Interviewer: The target is a DUF4258 domain-containing protein from Syntrophomonadaceae: MDILQVIRKLAADGEYEVTSHCLTEMDKDSISLDQIENTILYGNISKRNPKQERYTFKWKTIMCCIEMVRDGNVFYMTVITAGRERR

The starting antibody Fv, numbered sequentially along each chain, is: VH: QVQLVQSGAEVKKPGASVKVSCKASGYDINDDPINWVRQATGQGLEWMGGMYPADGETGYAQKFQGRVTMTTNTAISTAYMELSSLRSEDTAVYYCVRAIYRDTRRGDYWILDPWGQGTLVTVSS VL: QSVLTQPPSASGTPGQRVTISCSGSSSNFAGLIISWYQQLPGTAPKLLIYSNKRRASGVPDRFSGSKSGTSASLAIGGLQSEDEADYYCAAADSSVPFGVVFGGGTRLTVL

Predicted structure:
């Protein structure tokens, strides 16, 4: 099973949760949920932390970090932070 | 680890007030609301209200409007619940609990975790 | 205001499977997201299930949650004596900031 395929499927299906911290950062930087989904679907993975099950995606100026929780054969995804980068 | 530790048991007379403290450790108290939930002996859980330390916003159950005040002292990571005009039916265990917000495509909700150990308040004449 | 209804009691013998229901009195139940809390005798409640079916960290997999548009259920398989506790469902109450509504609770007895 390819974890990236799982993450992108969860994003495409809208099967994820967003933390209050992430929502606050999205509001500060004017990032929508659709832009978060696009960042996961079409962006590049820029960082992996398998010990914490965290993955950072970048697309255009947007970054987001997701956290995966495994419960048997089921995965749960939470978007824990997001923001814009300057070039 | 995240932990909420509450002040000790109290005995009050009808008409008095009580102020229960809840000290947080292991996280920044400004990150999440603190809710207060009470439970009379042999009864269910009753949400009383919540307070977001970062901006001071409060929400109180209609039943307690006018009698309850929830505050914080963020310098010492401590939340407070004060209940005035006490009656015998206010005898209960009072819990503080961290409320974690989650947004989803289907709606939003609160995760209540962790809970304080509880504070017994006895109101008797 | 939303009301969550639970049976007041449930019972089972060790090794059996028990379910505890949680239902709403209004048509908006389908939009609610249900959490479950376990309260062992003499202790504070503990988070058991959140987001309808997600187990909290450290919760055994014999606990499971499910939800339909009309009810939610907590299932406990392989029942053990330490499962004897009160169980509460909960949902957000959007009528008040930070609002939460609890079900009336179900006392589970292990015979």
């Amino acid at each position: 099973m390819d974890i990236l395929q799982v993450i992108r499927k969860l994003a495409a299906d809208g099967e994820y949760e967003v933390t209050s911290h992430c929502l606050t950062e999205m509001d500060k930087d004017s990032i929508s949920l659709d832009q978060i989904e696009n960042t996961i679907l079409y962006g590049n993975i820029s960082k992996r932390n398998p010990k914490q099950e965290r993955y950072t995606f970048k697309w255009k100026t947007i970054m987001c970090c997701i956290e995966m929780v495994r419960d048997g054969n089921v995965f749960y995804m939470t978007v824990i932070t997001a923001g814009r980068e300057r070039r | 680890q995240v932990q909420l530790v509450q002040s000790g048991a109290e005995v009050k007379k009808p008409g008095a007030s009580v102020k229960v403290s809840c000290k947080a450790s292991g996280y920044d108290i400004n990150d999440d609301p603190i809710n207060w939930v009470r439970q009379a002996t042999g009864q269910g859980l009753e949400w009383m209200g919540g307070m977001y330390p970062a901006d001071g916003e409060t929400g109180y159950a209609q039943k307690f409007q006018g009698r309850v005040t929830m505050t914080t002292n963020t310098a010492i990571s401590t939340a407070y619940m004060e209940l005035s005009s006490l009656r015998s039916e206010d005898t209960a265990v009072y819990y503080c609990v961290r409320a974690i917000y989650r947004d989803t495509r289907r709606g939003d909700y609160w995760i209540l975790d962790p809970w304080g150990q509880g504070t017994l308040v006895t109101v008797s004449s | 205001q939303s009301v969550l209804t639970q049976p007041p009691s449930a019972s089972g013998t060790p090794g059996q499977r028990v379910t505890i229901s949680c239902s709403g009195s209004s048509s908006n139940f389908a939009g609610l997201i249900i959490s479950w809390y376990q309260q062992l005798p003499g202790t504070a409640p503990k988070l058991l299930i959140y987001s309808n079916k997600r187990r909290a960290s450290g919760v055994p997999d014999r606990f499971s949650g499910s939800k339909s548009g009309t009810s939610a259920s907590l299932a406990i398989g392989g029942l053990q004596s330490e499962d004897e506790a009160d169980y509460y469902c909960a949902a957000a109450d959007s009528s008040v900031p930070f609002g939460v509504v609890f079900g009336g609770g179900t006392r589970l007895t292990v015979l």

Designer: Every structure and effect here is predicted, and none is measured.

Interviewer: Is heavy-chain R102M an improvement over the starting parent?

Designer: No, it's a large predicted step backward. R102, in CDR-H3, packs against target E17 and forms a salt bridge with it. Methionine offers no charge, which may explain why the variant has no reliable pose.

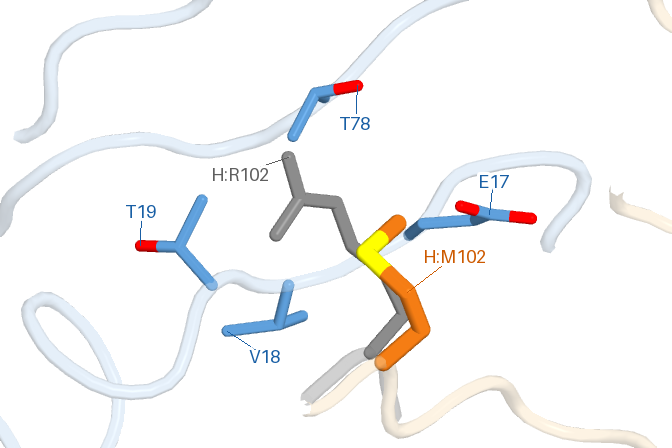
Heavy-chain R102M overlaid on the parent's pose near target E17, V18, T19 and T78, with the old side chain gray, the new orange and the target blue. Here and below, any dashes link polar atoms that lie close in one sampled model; a bond that most other predictions lack is treated as absent in the text.

Interviewer: Does heavy-chain Y109E bind more tightly or more loosely?

Designer: Far more loosely, by prediction. Y109, also in CDR-H3, hydrogen-bonds to target E17 and rests against it. The variant's placement is uncertain, but glutamate would remove the ring and bring two acids together.

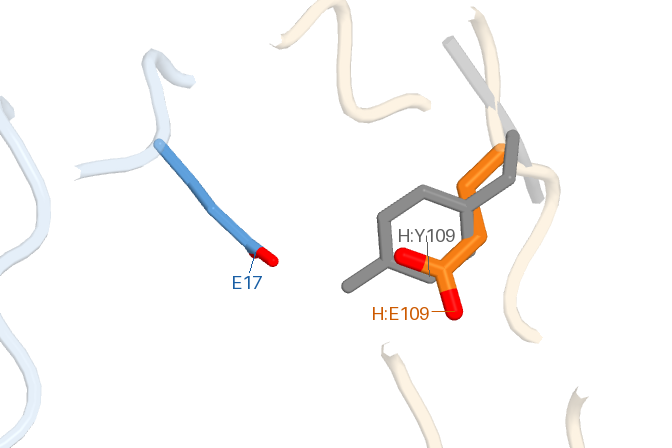
Heavy-chain Y109E overlaid on the parent's pose beside target E17.

Interviewer: True or false: heavy-chain R105K with light-chain R54V weakens binding.

Designer: True, it's predicted to be much weaker. Heavy-chain R105 lies against target G14 and L33 and forms salt bridges with D34 and E37. Light-chain R54, in CDR-L2, touches target Y76 and pairs with E17. Lysine keeps the charge without arginine's forked tip, while valine loses charge and reach. No dependable pose emerges, and either could be responsible.

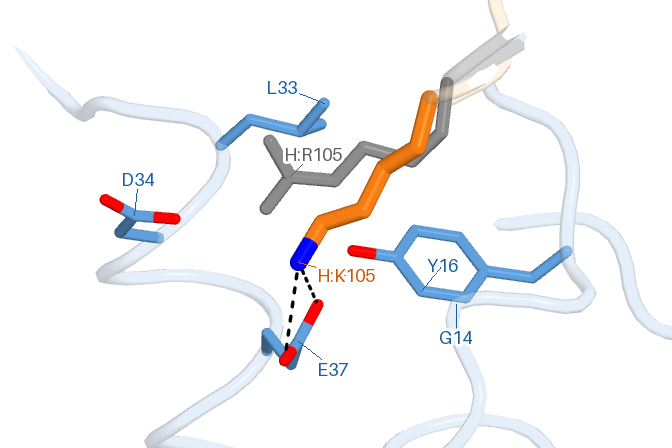
Heavy-chain R105K with target G14, Y16, L33, D34 and E37.

Interviewer: Does heavy-chain D108P improve on the parent?

Designer: Yes, it's a predicted improvement and becomes the parent. Neither residue holds a steady target contact, so contacts don't explain it. Proline might stiffen CDR-H3 in a useful shape.

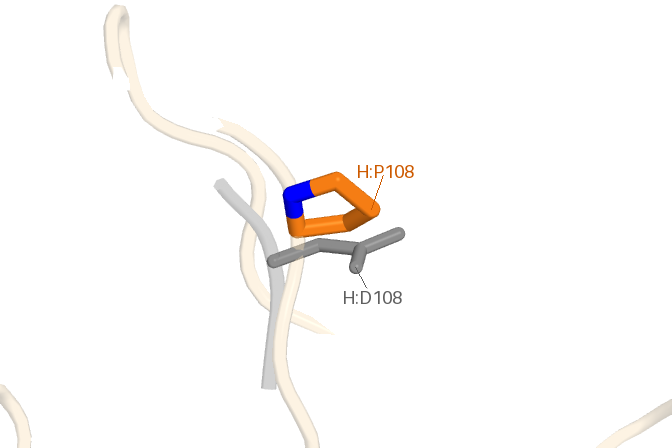
Heavy-chain D108P, with no target residue close enough to draw.

Interviewer: Is heavy-chain R105N with light-chain R54P tighter or looser?

Designer: Much looser in the model, with no trustworthy pose. In this parent, heavy-chain R105 also hydrogen-bonds to target Y16, and light-chain R54 only leans on Y76. Short, neutral asparagine cannot form R105's salt bridges, and proline could distort CDR-L2. Their effects can't be separated.

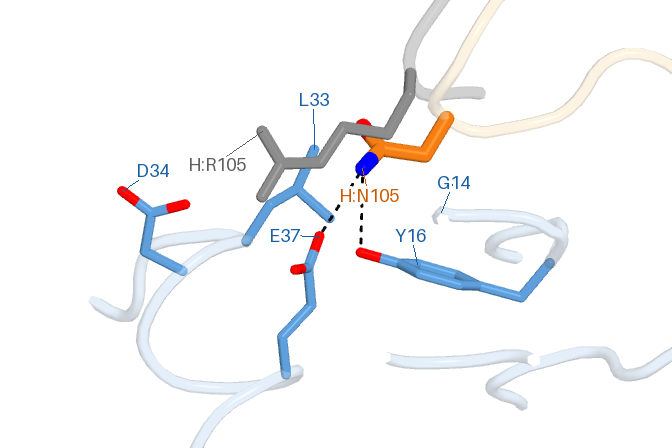
Heavy-chain R105N with target G14, Y16, L33, D34 and E37.

Interviewer: True or false: heavy-chain Y101F makes a weaker binder.

Designer: False; predicted binding barely shifts, and the parent stays. Both rings sit against target S20 and L23 on a helix, so the hydroxyl seems dispensable at this CDR-H3 position.

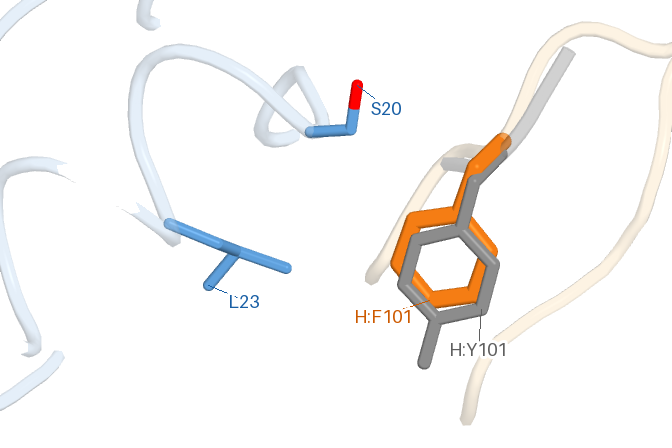
Heavy-chain Y101F beside target S20 and L23.

Interviewer: Is heavy-chain Y101L with light-chain G31N an improvement?

Designer: Yes, it's computed to bind better, and both substitutions carry forward. Leucine gives up target S20 but keeps L23, a natural nonpolar partner. Light-chain position 31, in CDR-L1, has no lasting target contact before or after. Elsewhere, heavy-chain R105 now packs against target Y16, and light-chain K53 against Y76. Neither substitution can take the credit alone.

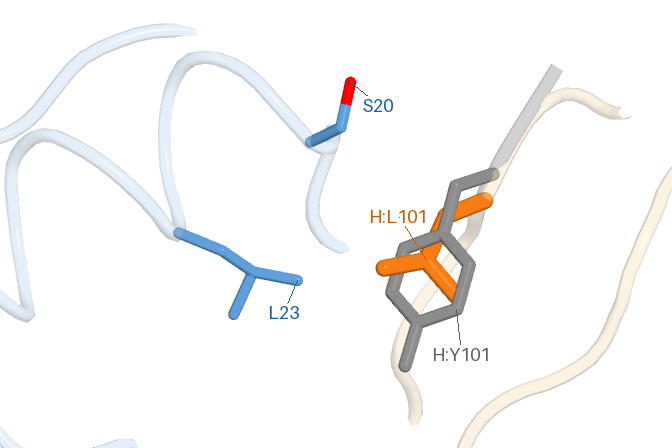
Heavy-chain Y101L beside target S20 and L23.

Interviewer: Does light-chain R55Q tighten or loosen binding?

Designer: It's predicted to loosen it. R55, in CDR-L2, forms a salt bridge with D71 on a target strand. Neutral glutamine only grazes that acid, suggesting the charge pair matters.

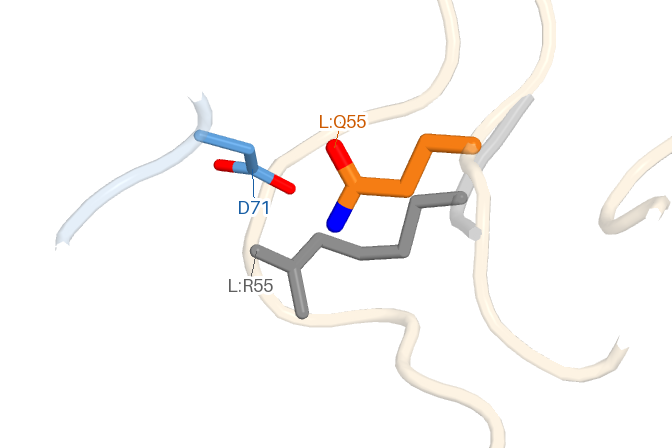
Light-chain R55Q near target D71.

Interviewer: True or false: light-chain R55E weakens binding.

Designer: True, it becomes weaker in the model. The salt bridge gives way to a negative charge near target D71. Since glutamine also falls short, losing the attraction may be enough, even without repulsion.

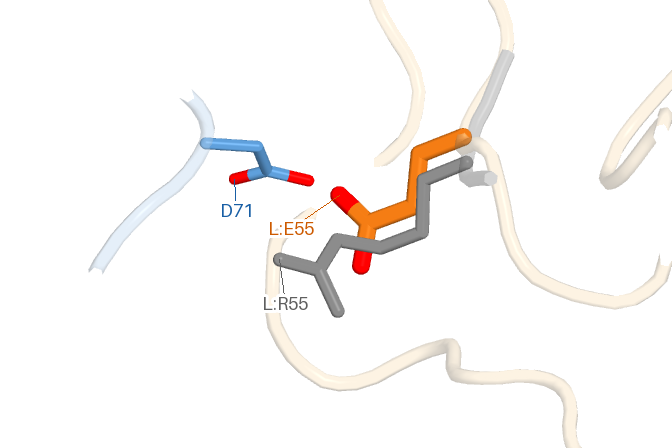
Light-chain R55E near target D71.

Interviewer: Is heavy-chain L101R better than the parent?

Designer: No, it's a predicted step backward. Leucine nestles against target L23, whereas arginine only brushes S20 and L23. Light-chain R54 gains a contact with target V69, apparently too little to compensate. Position 101 seems to prefer uncharged, hydrophobic bulk.

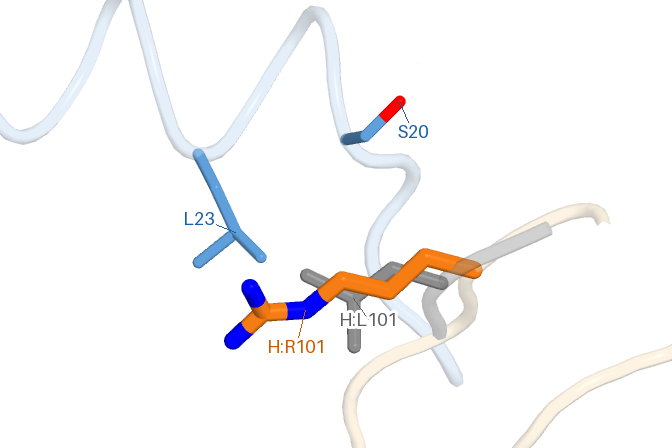
Heavy-chain L101R beside target S20 and L23.

Interviewer: Does heavy-chain Y109S bind more tightly or more loosely?

Designer: Far more loosely, by prediction, and its pose is unresolved. Serine has a hydroxyl but is probably too short to reproduce tyrosine's hydrogen bond and packing with target E17. With the glutamate result, that points to the ring and its reach.

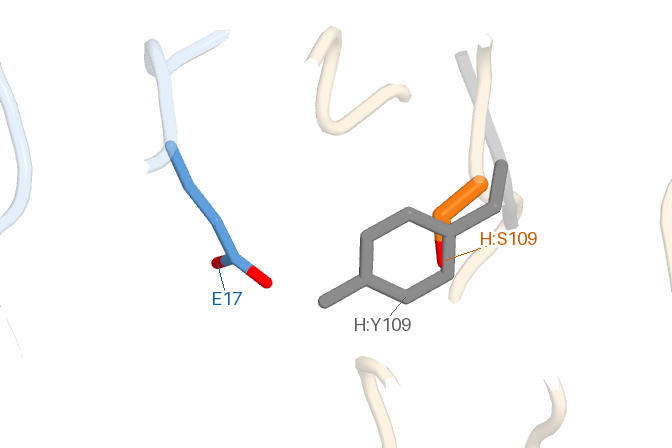
Heavy-chain Y109S beside target E17.

Interviewer: True or false: heavy-chain D103L makes a weaker binder.

Designer: False, it's predicted to be stronger and becomes the parent. Both versions of this CDR-H3 residue make a backbone-to-backbone hydrogen bond with target V18 and touch L23. The partners are unchanged, but leucine probably suits that greasy surface better than aspartate, which is costly to pull from water.

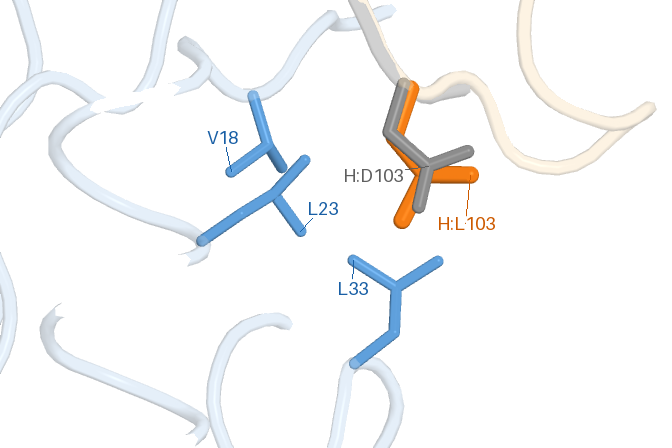
Heavy-chain D103L with target V18, L23 and L33.

Interviewer: Is light-chain S51T an improvement?

Designer: No, it's a large predicted setback. Both residues hydrogen-bond from CDR-L2 to target E17. Light-chain R54 gains a salt bridge to E17, while heavy-chain Y109 stops packing against it. The added methyl may crowd this spot, though the contacts hardly explain so large a drop.

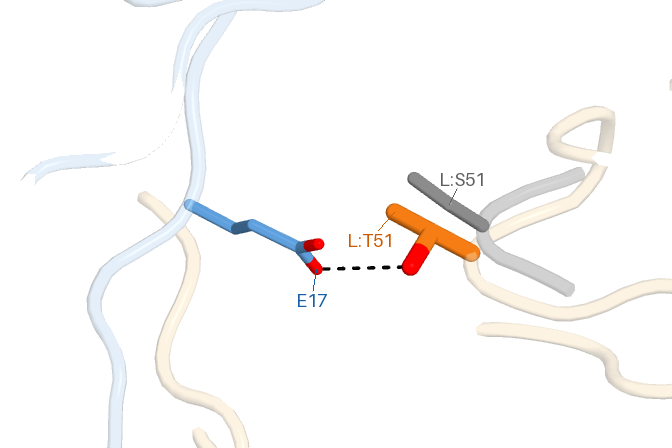
Light-chain S51T beside target E17.

Interviewer: Is light-chain K53R/R55Q tighter or looser?

Designer: Looser, as modelled. K53, in CDR-L2, rests on target Y76, whereas arginine only skims V74 and Y76. Glutamine at 55 loses the salt bridge to target D71. R55Q is already unfavorable in an earlier parent, so K53R's own effect is unclear.

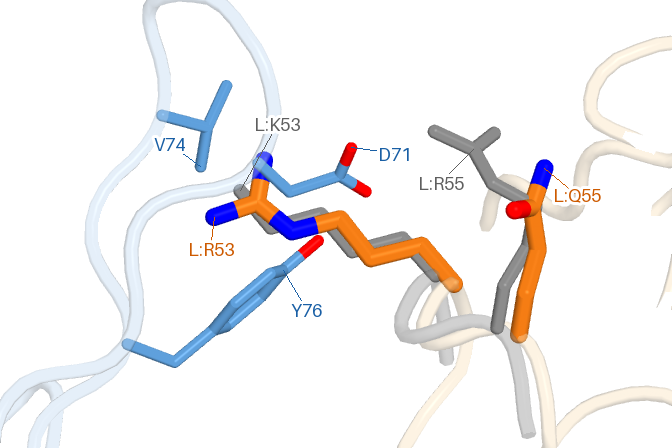
Light-chain K53R/R55Q with target D71, V74 and Y76.

Interviewer: True or false: heavy-chain R105M with light-chain S51H weakens binding.

Designer: True, it's predicted to be far weaker. Methionine keeps the packing on target G14, Y16 and L33 but loses the salt bridges to D34 and E37. Histidine still hydrogen-bonds to target E17, and light-chain R54 gains a salt bridge there, but heavy-chain Y109 no longer packs on it. Heavy-chain L101 shifts from target L23 to S20, and light-chain K53 trades packing on Y76 for a backbone hydrogen bond. Lost charge and crowding around E17 are both plausible causes.

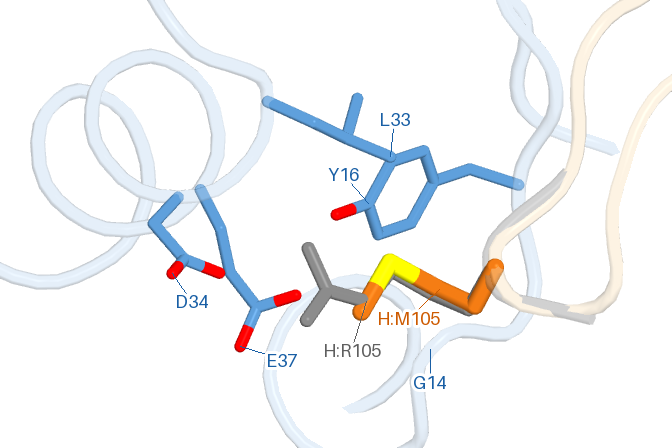
Heavy-chain R105M with target G14, Y16, L33, D34 and E37.

Interviewer: Which design comes out best?

Designer: The one with heavy-chain Y101L/D103L/D108P and light-chain G31N. It has a confidently modelled interface and is predicted to bind far better than the start: VH: QVQLVQSGAEVKKPGASVKVSCKASGYDINDDPINWVRQATGQGLEWMGGMYPADGETGYAQKFQGRVTMTTNTAISTAYMELSSLRSEDTAVYYCVRAILRLTRRGPYWILDPWGQGTLVTVSS VL: QSVLTQPPSASGTPGQRVTISCSGSSSNFANLIISWYQQLPGTAPKLLIYSNKRRASGVPDRFSGSKSGTSASLAIGGLQSEDEADYYCAAADSSVPFGVVFGGGTRLTVL

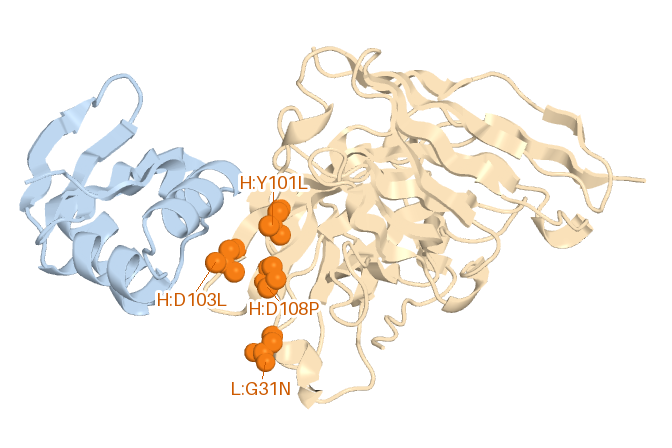
The final complex, with the target pale blue, the binder pale orange and the changed side chains as orange spheres.

Interviewer: What does this target want from a binder?

Designer: The predictions favor hydrophobic side chains at heavy-chain 101 and 103 against target L23, with the backbone of 103 bonded to V18. Around target E17, they favor heavy-chain R102, which in the final design packs on E17 and T19 without a salt bridge, and hydrogen bonds from heavy-chain Y109 and the small light-chain S51. Away from the target, they favor proline at heavy-chain 108.

They also favor arginine at light-chain 55, facing target D71. Heavy-chain R105, facing target D34 and E37, and light-chain K53 and R54, against Y76, look worth keeping, although each is only changed alongside another residue.

The things to avoid are charge beside target L23, removing the arginines that face the target's acids, losing the heavy-chain Y109 ring and adding bulk at light-chain 51.